# Side-chain swaps in a minibinder against a DUF2141 protein

The target is the DUF2141 domain-containing protein from Rhodospirillales bacterium TMPK1.

Target sequence: MKHASPGLLLAAFLWALPPTPFASAADLIIDVTNVRSSRGHVALAVCDPERFGGPDCTLVGASEAREGTTRVIVRNVPPGRWAVEAFHDENDNQQFDTNFLGLPTEGFGFSNDPRLRGKPLFEESAIDVREPRTEITLRLRNSLFE

Starting binder: NAIYEYYRKAFQEAGDDDEALEELVEELYELIEEAAEEGDEEAYEEAYELYYIFSITLHMRRLARLFQ

The two are predicted to dock like this:
Amino acid sequence: MKHASPGLLLAAFLWALPPTPFASAADLIIDVTNVRSSRGHVALAVCDPERFGGPDCTLVGASEAREGTTRVIVRNVPPGRWAVEAFHDENDNQQFDTNFLGLPTEGFGFSNDPRLRGKPLFEESAIDVREPRTEITLRLRNSLFE
Amino acid sequence: NAIYEYYRKAFQEAGDDDEALEELVEELYELIEEAAEEGDEEAYEEAYELYYIFSITLHMRRLARLFQ
Repeated sequence: MKHASPGLLLAAFLWALPPTPFASAADLIIDVTNVRSSRGHVALAVCDPERFGGPDCTLVGASEAREGTTRVIVRNVPPGRWAVEAFHDENDNQQFDTNFLGLPTEGFGFSNDPRLRGKPLFEESAIDVREPRTEITLRLRNSLFE
Repeated sequence: NAIYEYYRKAFQEAGDDDEALEELVEELYELIEEAAEEGDEEAYEEAYELYYIFSITLHMRRLARLFQ
């Protein structure tokens, strides 16, 4: 009489895969206004509170400048509170240009057109992004004292 | 005027050094508070103007670097 060989129990675990969450995302359309020339690009970032004003904001967009109004679209923005910061890179050098006194010489702006009184504050620039698309206006300032 | 000339020179010397610029912004904020406590309107206005200039320039330089 021979012992039965121990069989290897193959447990087929039917993993109930969690449903893939729908990507919660929106197209953010930014109409950048008060663009003084059609030279260069309008460049902007869409920042969460922790990254606003820092070196590591990750959602960016740019468009060839059109005098008056330049439309920039940032896709796949998660719904929530964001701040948009923009400048007009008029000479396409990827720098924010200043004169010899350190004064800005390129247009810059923030969503929600805040009253600037020193450090820009996230809460004063904040907008709500909602699915499927959110459209905002962002007015550039072509000097610090506008 | 000592405040204005000092901080203009310090800004030029800092150049692209963001850490140095952040320190200048912090110093200017402290000067604004000190001038307010002392009722020194001229020092307050000068420090505030410089604080505004440096704060915006630093913020926008960081934005521009995202495209470099």

All structures and binding changes here are computed predictions, not experimental observations.

## Phe11→Lys and His59→Thr

Phe11→Lys with His59→Thr is predicted to make the binder more potent than the starting design, our first template. On helix 3, Thr59 keeps histidine's packing against target Phe110 and Pro120 but gives up target Phe52, Gly53 and a hydrogen bond to Glu85. On helix 1, Lys11 grazes target Thr98 and Gly102, where phenylalanine made no lasting contact. Either swap could be responsible, and both carry forward into the new template.

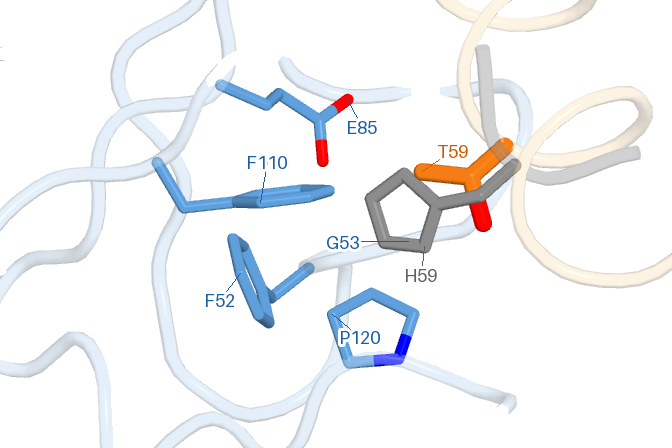
His59→Thr, with the old side chain gray, the new one orange, and target residues including Glu85, Phe110 and Pro120 blue. Each close-up shows one of several predicted models, with close polar atoms joined by dashes; a bond that most other predictions lack is treated as absent in the text.

## Tyr51→Asp and Leu66→Met

The Tyr51→Asp, Leu66→Met variant is modelled to grip less tightly than the template. Asp51 trades ring packing on target Gly118 for a hydrogen bond to the Lys119 backbone. Met66 keeps target Cys57 and Val60 and adds Pro55 and Asp56. The new contacts may not repay the loss of the ring.

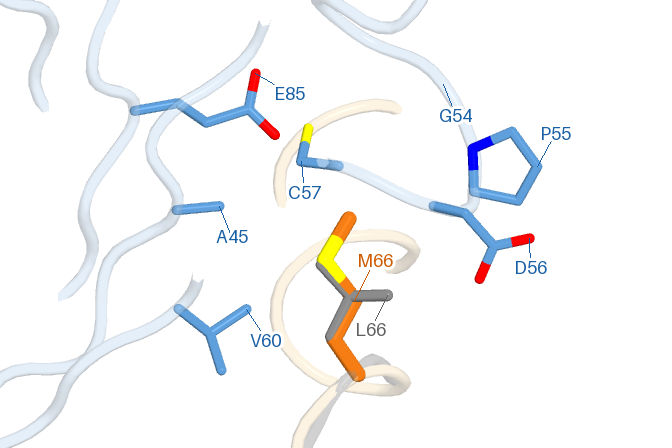
Leu66→Met beside target Pro55, Asp56, Cys57 and Val60.

## Tyr51→Asp and Phe67→Tyr

Tyr51→Asp with Phe67→Tyr leaves the predicted hold looser. Asp51 makes the same trade as before. Tyr67 hydrogen-bonds to target Asp89 but leaves Leu44, Val60 and Gly61, suggesting that its hydroxyl draws the ring off a useful hydrophobic patch.

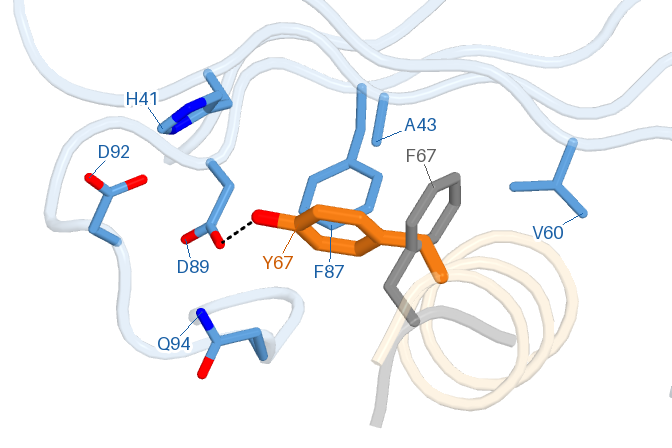
Phe67→Tyr among target Ala43, Val60, Phe87 and Asp89.

## Arg62→Phe and Ala64→Lys

If Arg62→Phe and Ala64→Lys are introduced, the computed verdict is weaker binding. Phe62 still lies against target Gly54 and Pro55 but cannot donate arginine's hydrogen bond to the Gly53 backbone. Lys64 gains salt bridges to target Asp89 and Glu106, although stripping water from a charge in alanine's spot beside target Phe87 may offset them.

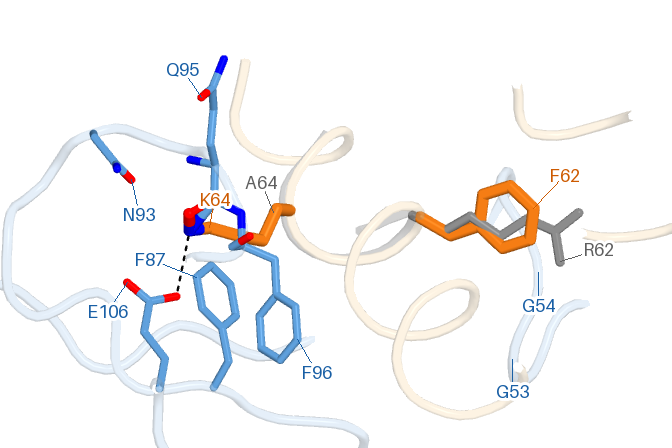
Arg62→Phe and Ala64→Lys with target Gly53, Phe87, Gln95 and Glu106.

## Tyr4→Lys, Tyr52→Met and Arg62→Asn

Introducing Tyr4→Lys, Tyr52→Met and Arg62→Asn is expected to lower binding. Position 4 has no stable contact either way, and Asn62 keeps arginine's partners. The clearest change is at Met52, which retains target Leu116 and Arg117 but loses Leu144 and Phe145, including a backbone hydrogen bond. That alone does not establish blame.

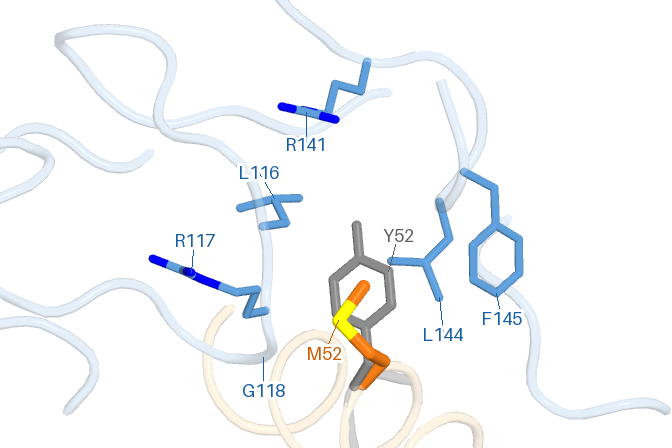
Tyr52→Met near target Leu116, Arg117, Leu144 and Phe145.

## Arg62→Phe and Phe67→Leu

For Arg62→Phe with Phe67→Leu, predicted binding worsens. The hydrogen bond to target Gly53 disappears again, and Leu67 reaches target Ala43 and Val60 but not Leu44 or Gly61. Leucine is hydrophobic, but probably too small to cover these strands as the ring does.

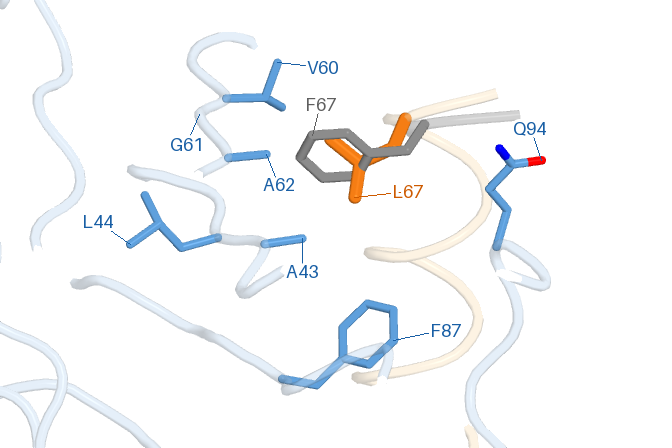
Phe67→Leu by target Ala43, Leu44, Val60 and Gly61.

## Tyr52→Met, Thr59→Asn and Arg62→His

Tyr52→Met, Thr59→Asn and Arg62→His together render the binder less potent in the model. Met52 keeps tyrosine's packing but lacks its hydrogen bond to target Leu144, while His62 preserves arginine's contacts. Asn59 bonds to target Glu85 and lets go of Pro120, possibly a poor exchange in a partly nonpolar site.

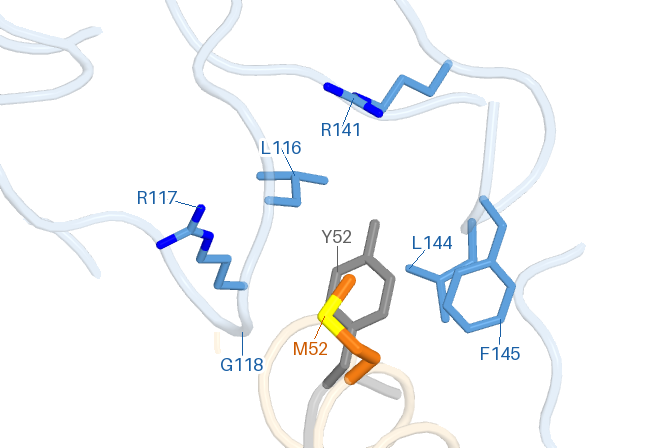
Tyr52→Met with target Leu116, Arg117, Leu144 and Phe145.

## Tyr48→Trp and Leu63→Arg

The Tyr48→Trp, Leu63→Arg form is predicted to grip less tightly. Trp48 reproduces tyrosine's contacts with target Arg117, so suspicion falls on position 63. Arginine forms a salt bridge with target Glu85 but abandons Leu44, Ala45, Ala86 and Phe87, a nonpolar surface well matched to leucine.

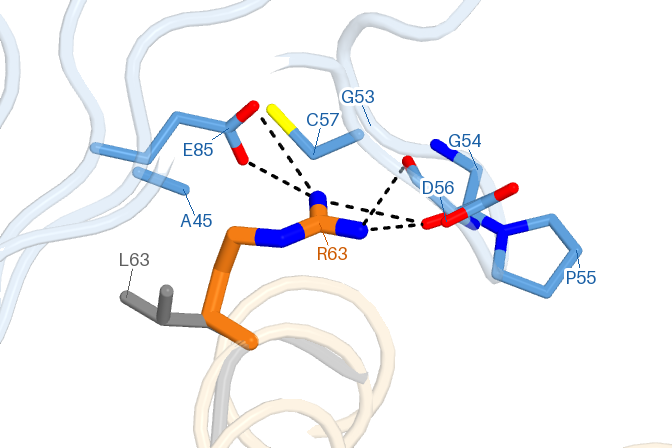
Leu63→Arg near target Ala45, Gly54, Asp56 and Glu85.

## Thr59→Asp and Gln68→Ile

Thr59→Asp with Gln68→Ile loosens the modelled hold. Asp59 leaves target Phe110 and Pro120 and sits near Glu85, where the like charges probably repel. At the binder's tip, Ile68 loses glutamine's hydrogen bond to the backbone of target Gln94.

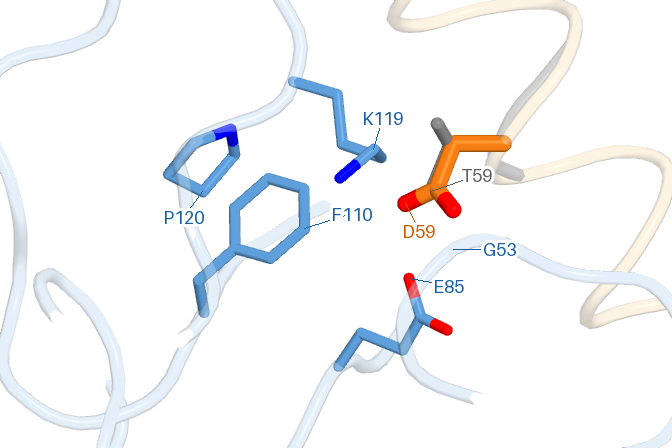
Thr59→Asp beside target Glu85, Phe110, Lys119 and Pro120.

## Tyr52→Met, Phe54→Tyr and Thr57→Val

With Tyr52→Met, Phe54→Tyr and Thr57→Val, the computed verdict is improvement. Val57 settles against target Thr98 and Pro104, which threonine only brushed, so a methyl may suit this loop better than a hydroxyl. Tyr54 skims target Gly102, and Met52 exchanges target Leu144 and Phe145 for Gly118. Binder Lys11 also gains a hydrogen bond to target Thr98 and packing on Gly102.

A closer fit to this loop is a plausible explanation, but no swap is tested alone. All three join the template.

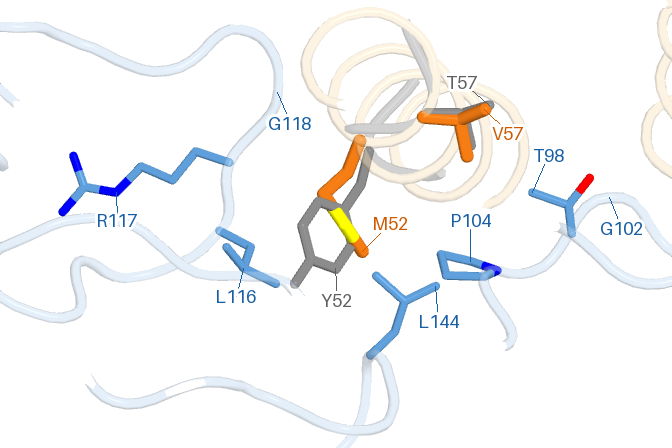
Tyr52→Met and Thr57→Val with target Thr98, Pro104, Leu116 and Gly118.

## Asp16→Asn and Arg62→Asn

Introducing Asp16→Asn and Arg62→Asn lowers predicted binding relative to the new template. Asn16, in a binder loop, picks up a faint contact with target Gln95, and Asn62 keeps arginine's partners. These local contacts do not explain the drop, though binder Lys11 loses its hold on target Thr98 and Gly102.

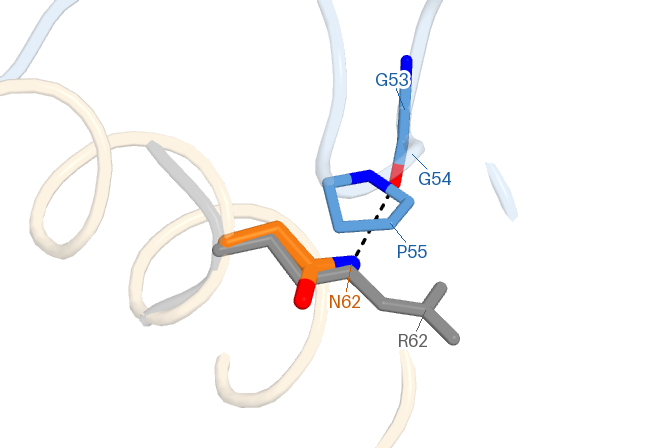
Arg62→Asn beside target Gly53, Gly54 and Pro55.

## Arg8→Tyr and Glu37→Ala

For Arg8→Tyr with Glu37→Ala, modelled binding stays about level. Tyr8 rests on target Leu101, which arginine hardly reached, while position 37 on helix 2 stays out of contact. Binder Lys11 loses the same contacts as in the previous variant, so they seem dispensable. The template is unchanged.

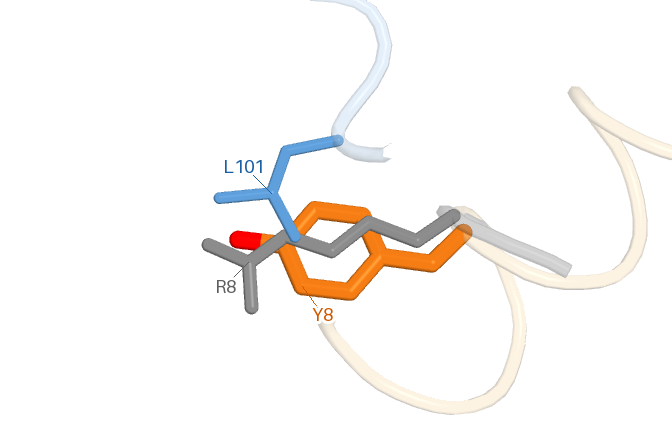
Arg8→Tyr next to target Leu101.

## Tyr54→Arg, Arg62→Ser and Phe67→Met

Tyr54→Arg, Arg62→Ser and Phe67→Met are predicted to render the binder far less potent. Arg54 gains a hydrogen bond to the backbone of target Gly102, but short Ser62 keeps only target Pro55, and Met67 loses target Leu44 and Gly61. Weakening two neighboring anchors at once may account for the size of the drop.

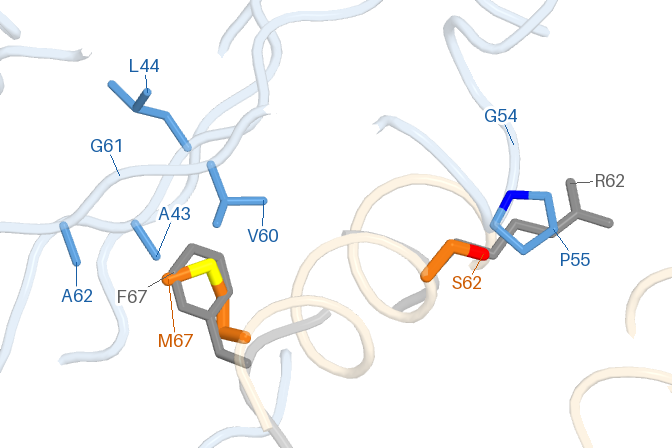
Arg62→Ser and Phe67→Met with target Ala43, Leu44, Pro55 and Val60.

## Tyr51→Ile and Leu63→Phe

The Tyr51→Ile, Leu63→Phe variant grips far less tightly in the model. Ile51 no longer reaches target Gly118. Phe63 has the same partners as leucine, yet adjacent binder Arg62 loses its bond to target Gly53. The larger ring may be crowding the site, though its effect cannot be separated from that of Ile51.

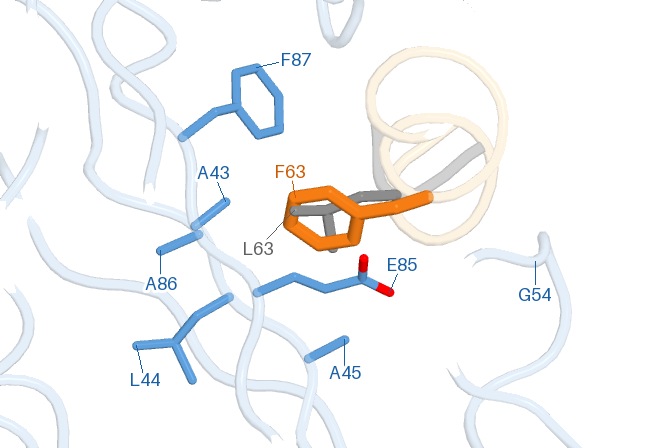
Leu63→Phe among target Leu44, Ala45, Glu85 and Phe87.

## Asn1→Ser, Arg8→Tyr and Arg62→Asn

Asn1→Ser, Arg8→Tyr and Arg62→Asn leave the expected hold looser. Position 1 makes no lasting contact, Tyr8 again meets target Leu101, and Asn62 still bonds to target Gly53. Every variant with Asn62 falls behind, hinting that arginine offers something the contacts do not show, perhaps its charge.

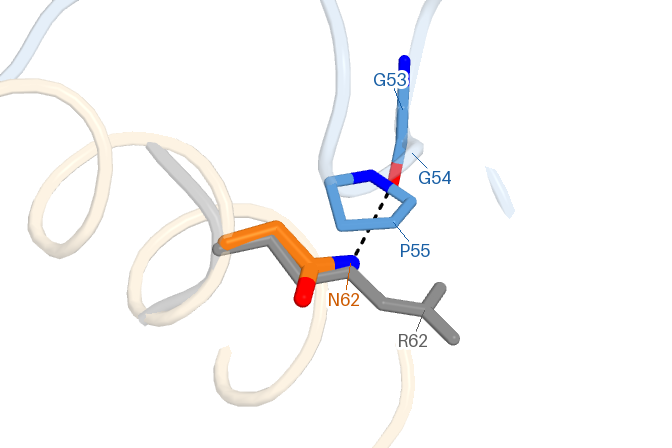
Arg62→Asn with target Gly53, Gly54 and Pro55.

## Arg61→Tyr and Leu66→Asn

If Arg61→Tyr and Leu66→Asn go in, the predicted verdict is little change. Tyr61 firms up a marginal contact with target Phe96, while Asn66 keeps target Val60 but drops Cys57. The gain and loss may cancel, and neither swap is kept.

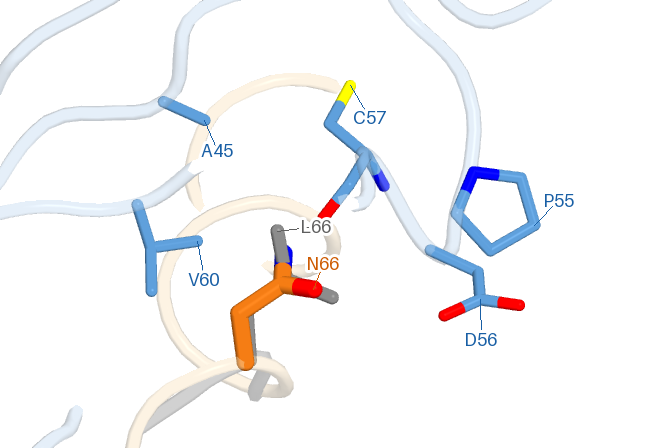
Leu66→Asn near target Cys57 and Val60.

## Met60→Phe and Leu63→Glu

Introducing Met60→Phe and Leu63→Glu is computed to lower binding. Phe60 retains target Phe96, Phe108 and Phe110 and extends to Glu85, Ala86 and Phe87. Glu63 bonds to the backbone of target Leu44, but puts a negative charge beside target Glu85 in leucine's largely nonpolar seat, which seems the likelier cost.

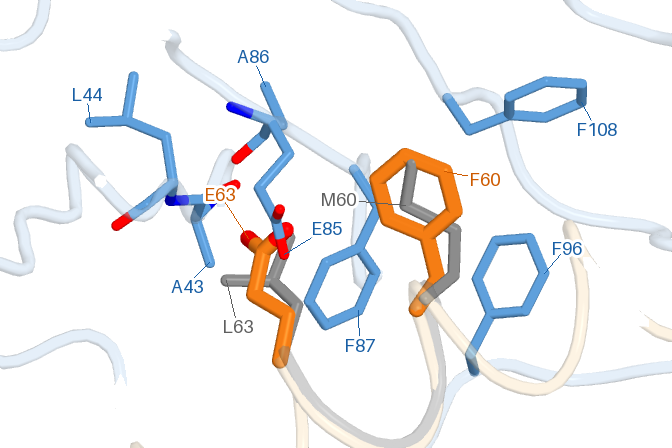
Met60→Phe and Leu63→Glu among target Leu44, Glu85, Phe87 and Phe96.

## Ser55→Ala and Leu66→Gln

For Ser55→Ala with Leu66→Gln, predicted binding worsens. Ala55 loses target Lys119, and binder Tyr48 loses its hydrogen bond to the backbone of target Arg117. Gln66 adds packing and a backbone hydrogen bond around target Cys57, apparently without making up the difference.

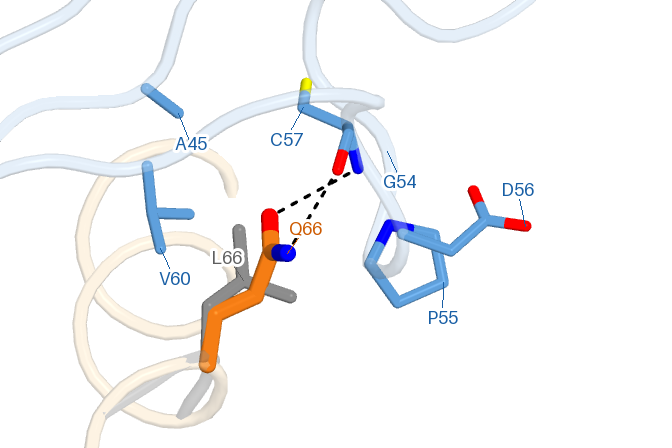
Leu66→Gln beside target Pro55, Asp56, Cys57 and Val60.

## Tyr51→Leu and Leu66→Val

Tyr51→Leu with Leu66→Val is expected to make the binder less potent. Leu51 still touches target Gly118, though a flat ring may lie better against glycine's exposed backbone. The shorter Val66 loses target Cys57, and the bond from binder Tyr48 to target Arg117 goes too.

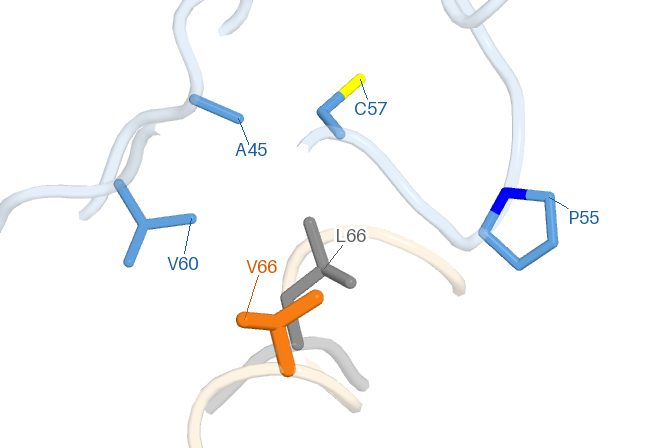
Leu66→Val near target Cys57 and Val60.

## What this target wants from a binder

The best design carries Phe11→Lys, Tyr52→Met, Phe54→Tyr, Thr57→Val and His59→Thr. It is predicted to bind far better than the start, with a confidently modelled interface.

Final binder: NAIYEYYRKAKQEAGDDDEALEELVEELYELIEEAAEEGDEEAYEEAYELYMIYSIVLTMRRLARLFQ

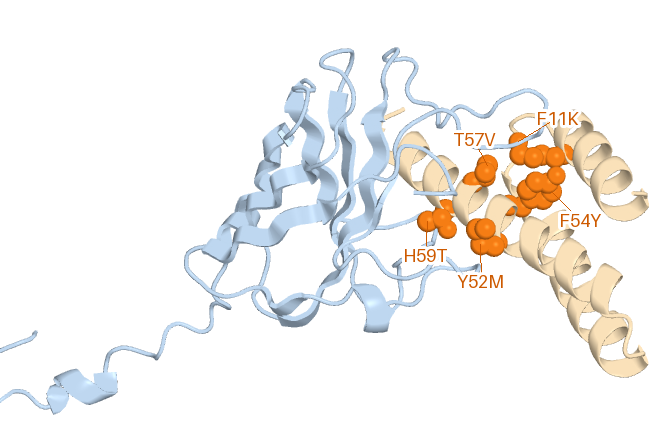
The final complex, with the target pale blue, the binder pale orange and side chains that differ from the start as orange spheres.

The predictions favor a hydrophobic face on binder helix 3 laid across the target's strands. Ile56 and Met60 cover the target's phenylalanine cluster, Leu63 sits between target Leu44 and Phe87 with a small Ala64 alongside, and Phe67 spans target Ala43, Leu44, Val60 and Gly61. Leucine suits position 66, although asparagine is tolerated together with Tyr61.

Against the target's loops, the favored binder residues are a ring at 51, a small nonpolar side chain at 57, a compact neutral one at 59, and backbone hydrogen-bond partners in Tyr48 and Arg62. Lys11 and Gln12 on helix 1 add polar contacts at the rim.

Because the swaps come in groups, these preferences remain inferences. The predictions argue against acids near target Glu85, charge or extra bulk at binder position 63, and replacing binder Tyr51, Arg62 or Phe67. They also discourage giving up established hydrophobic packing just to gain a hydrogen bond or salt bridge.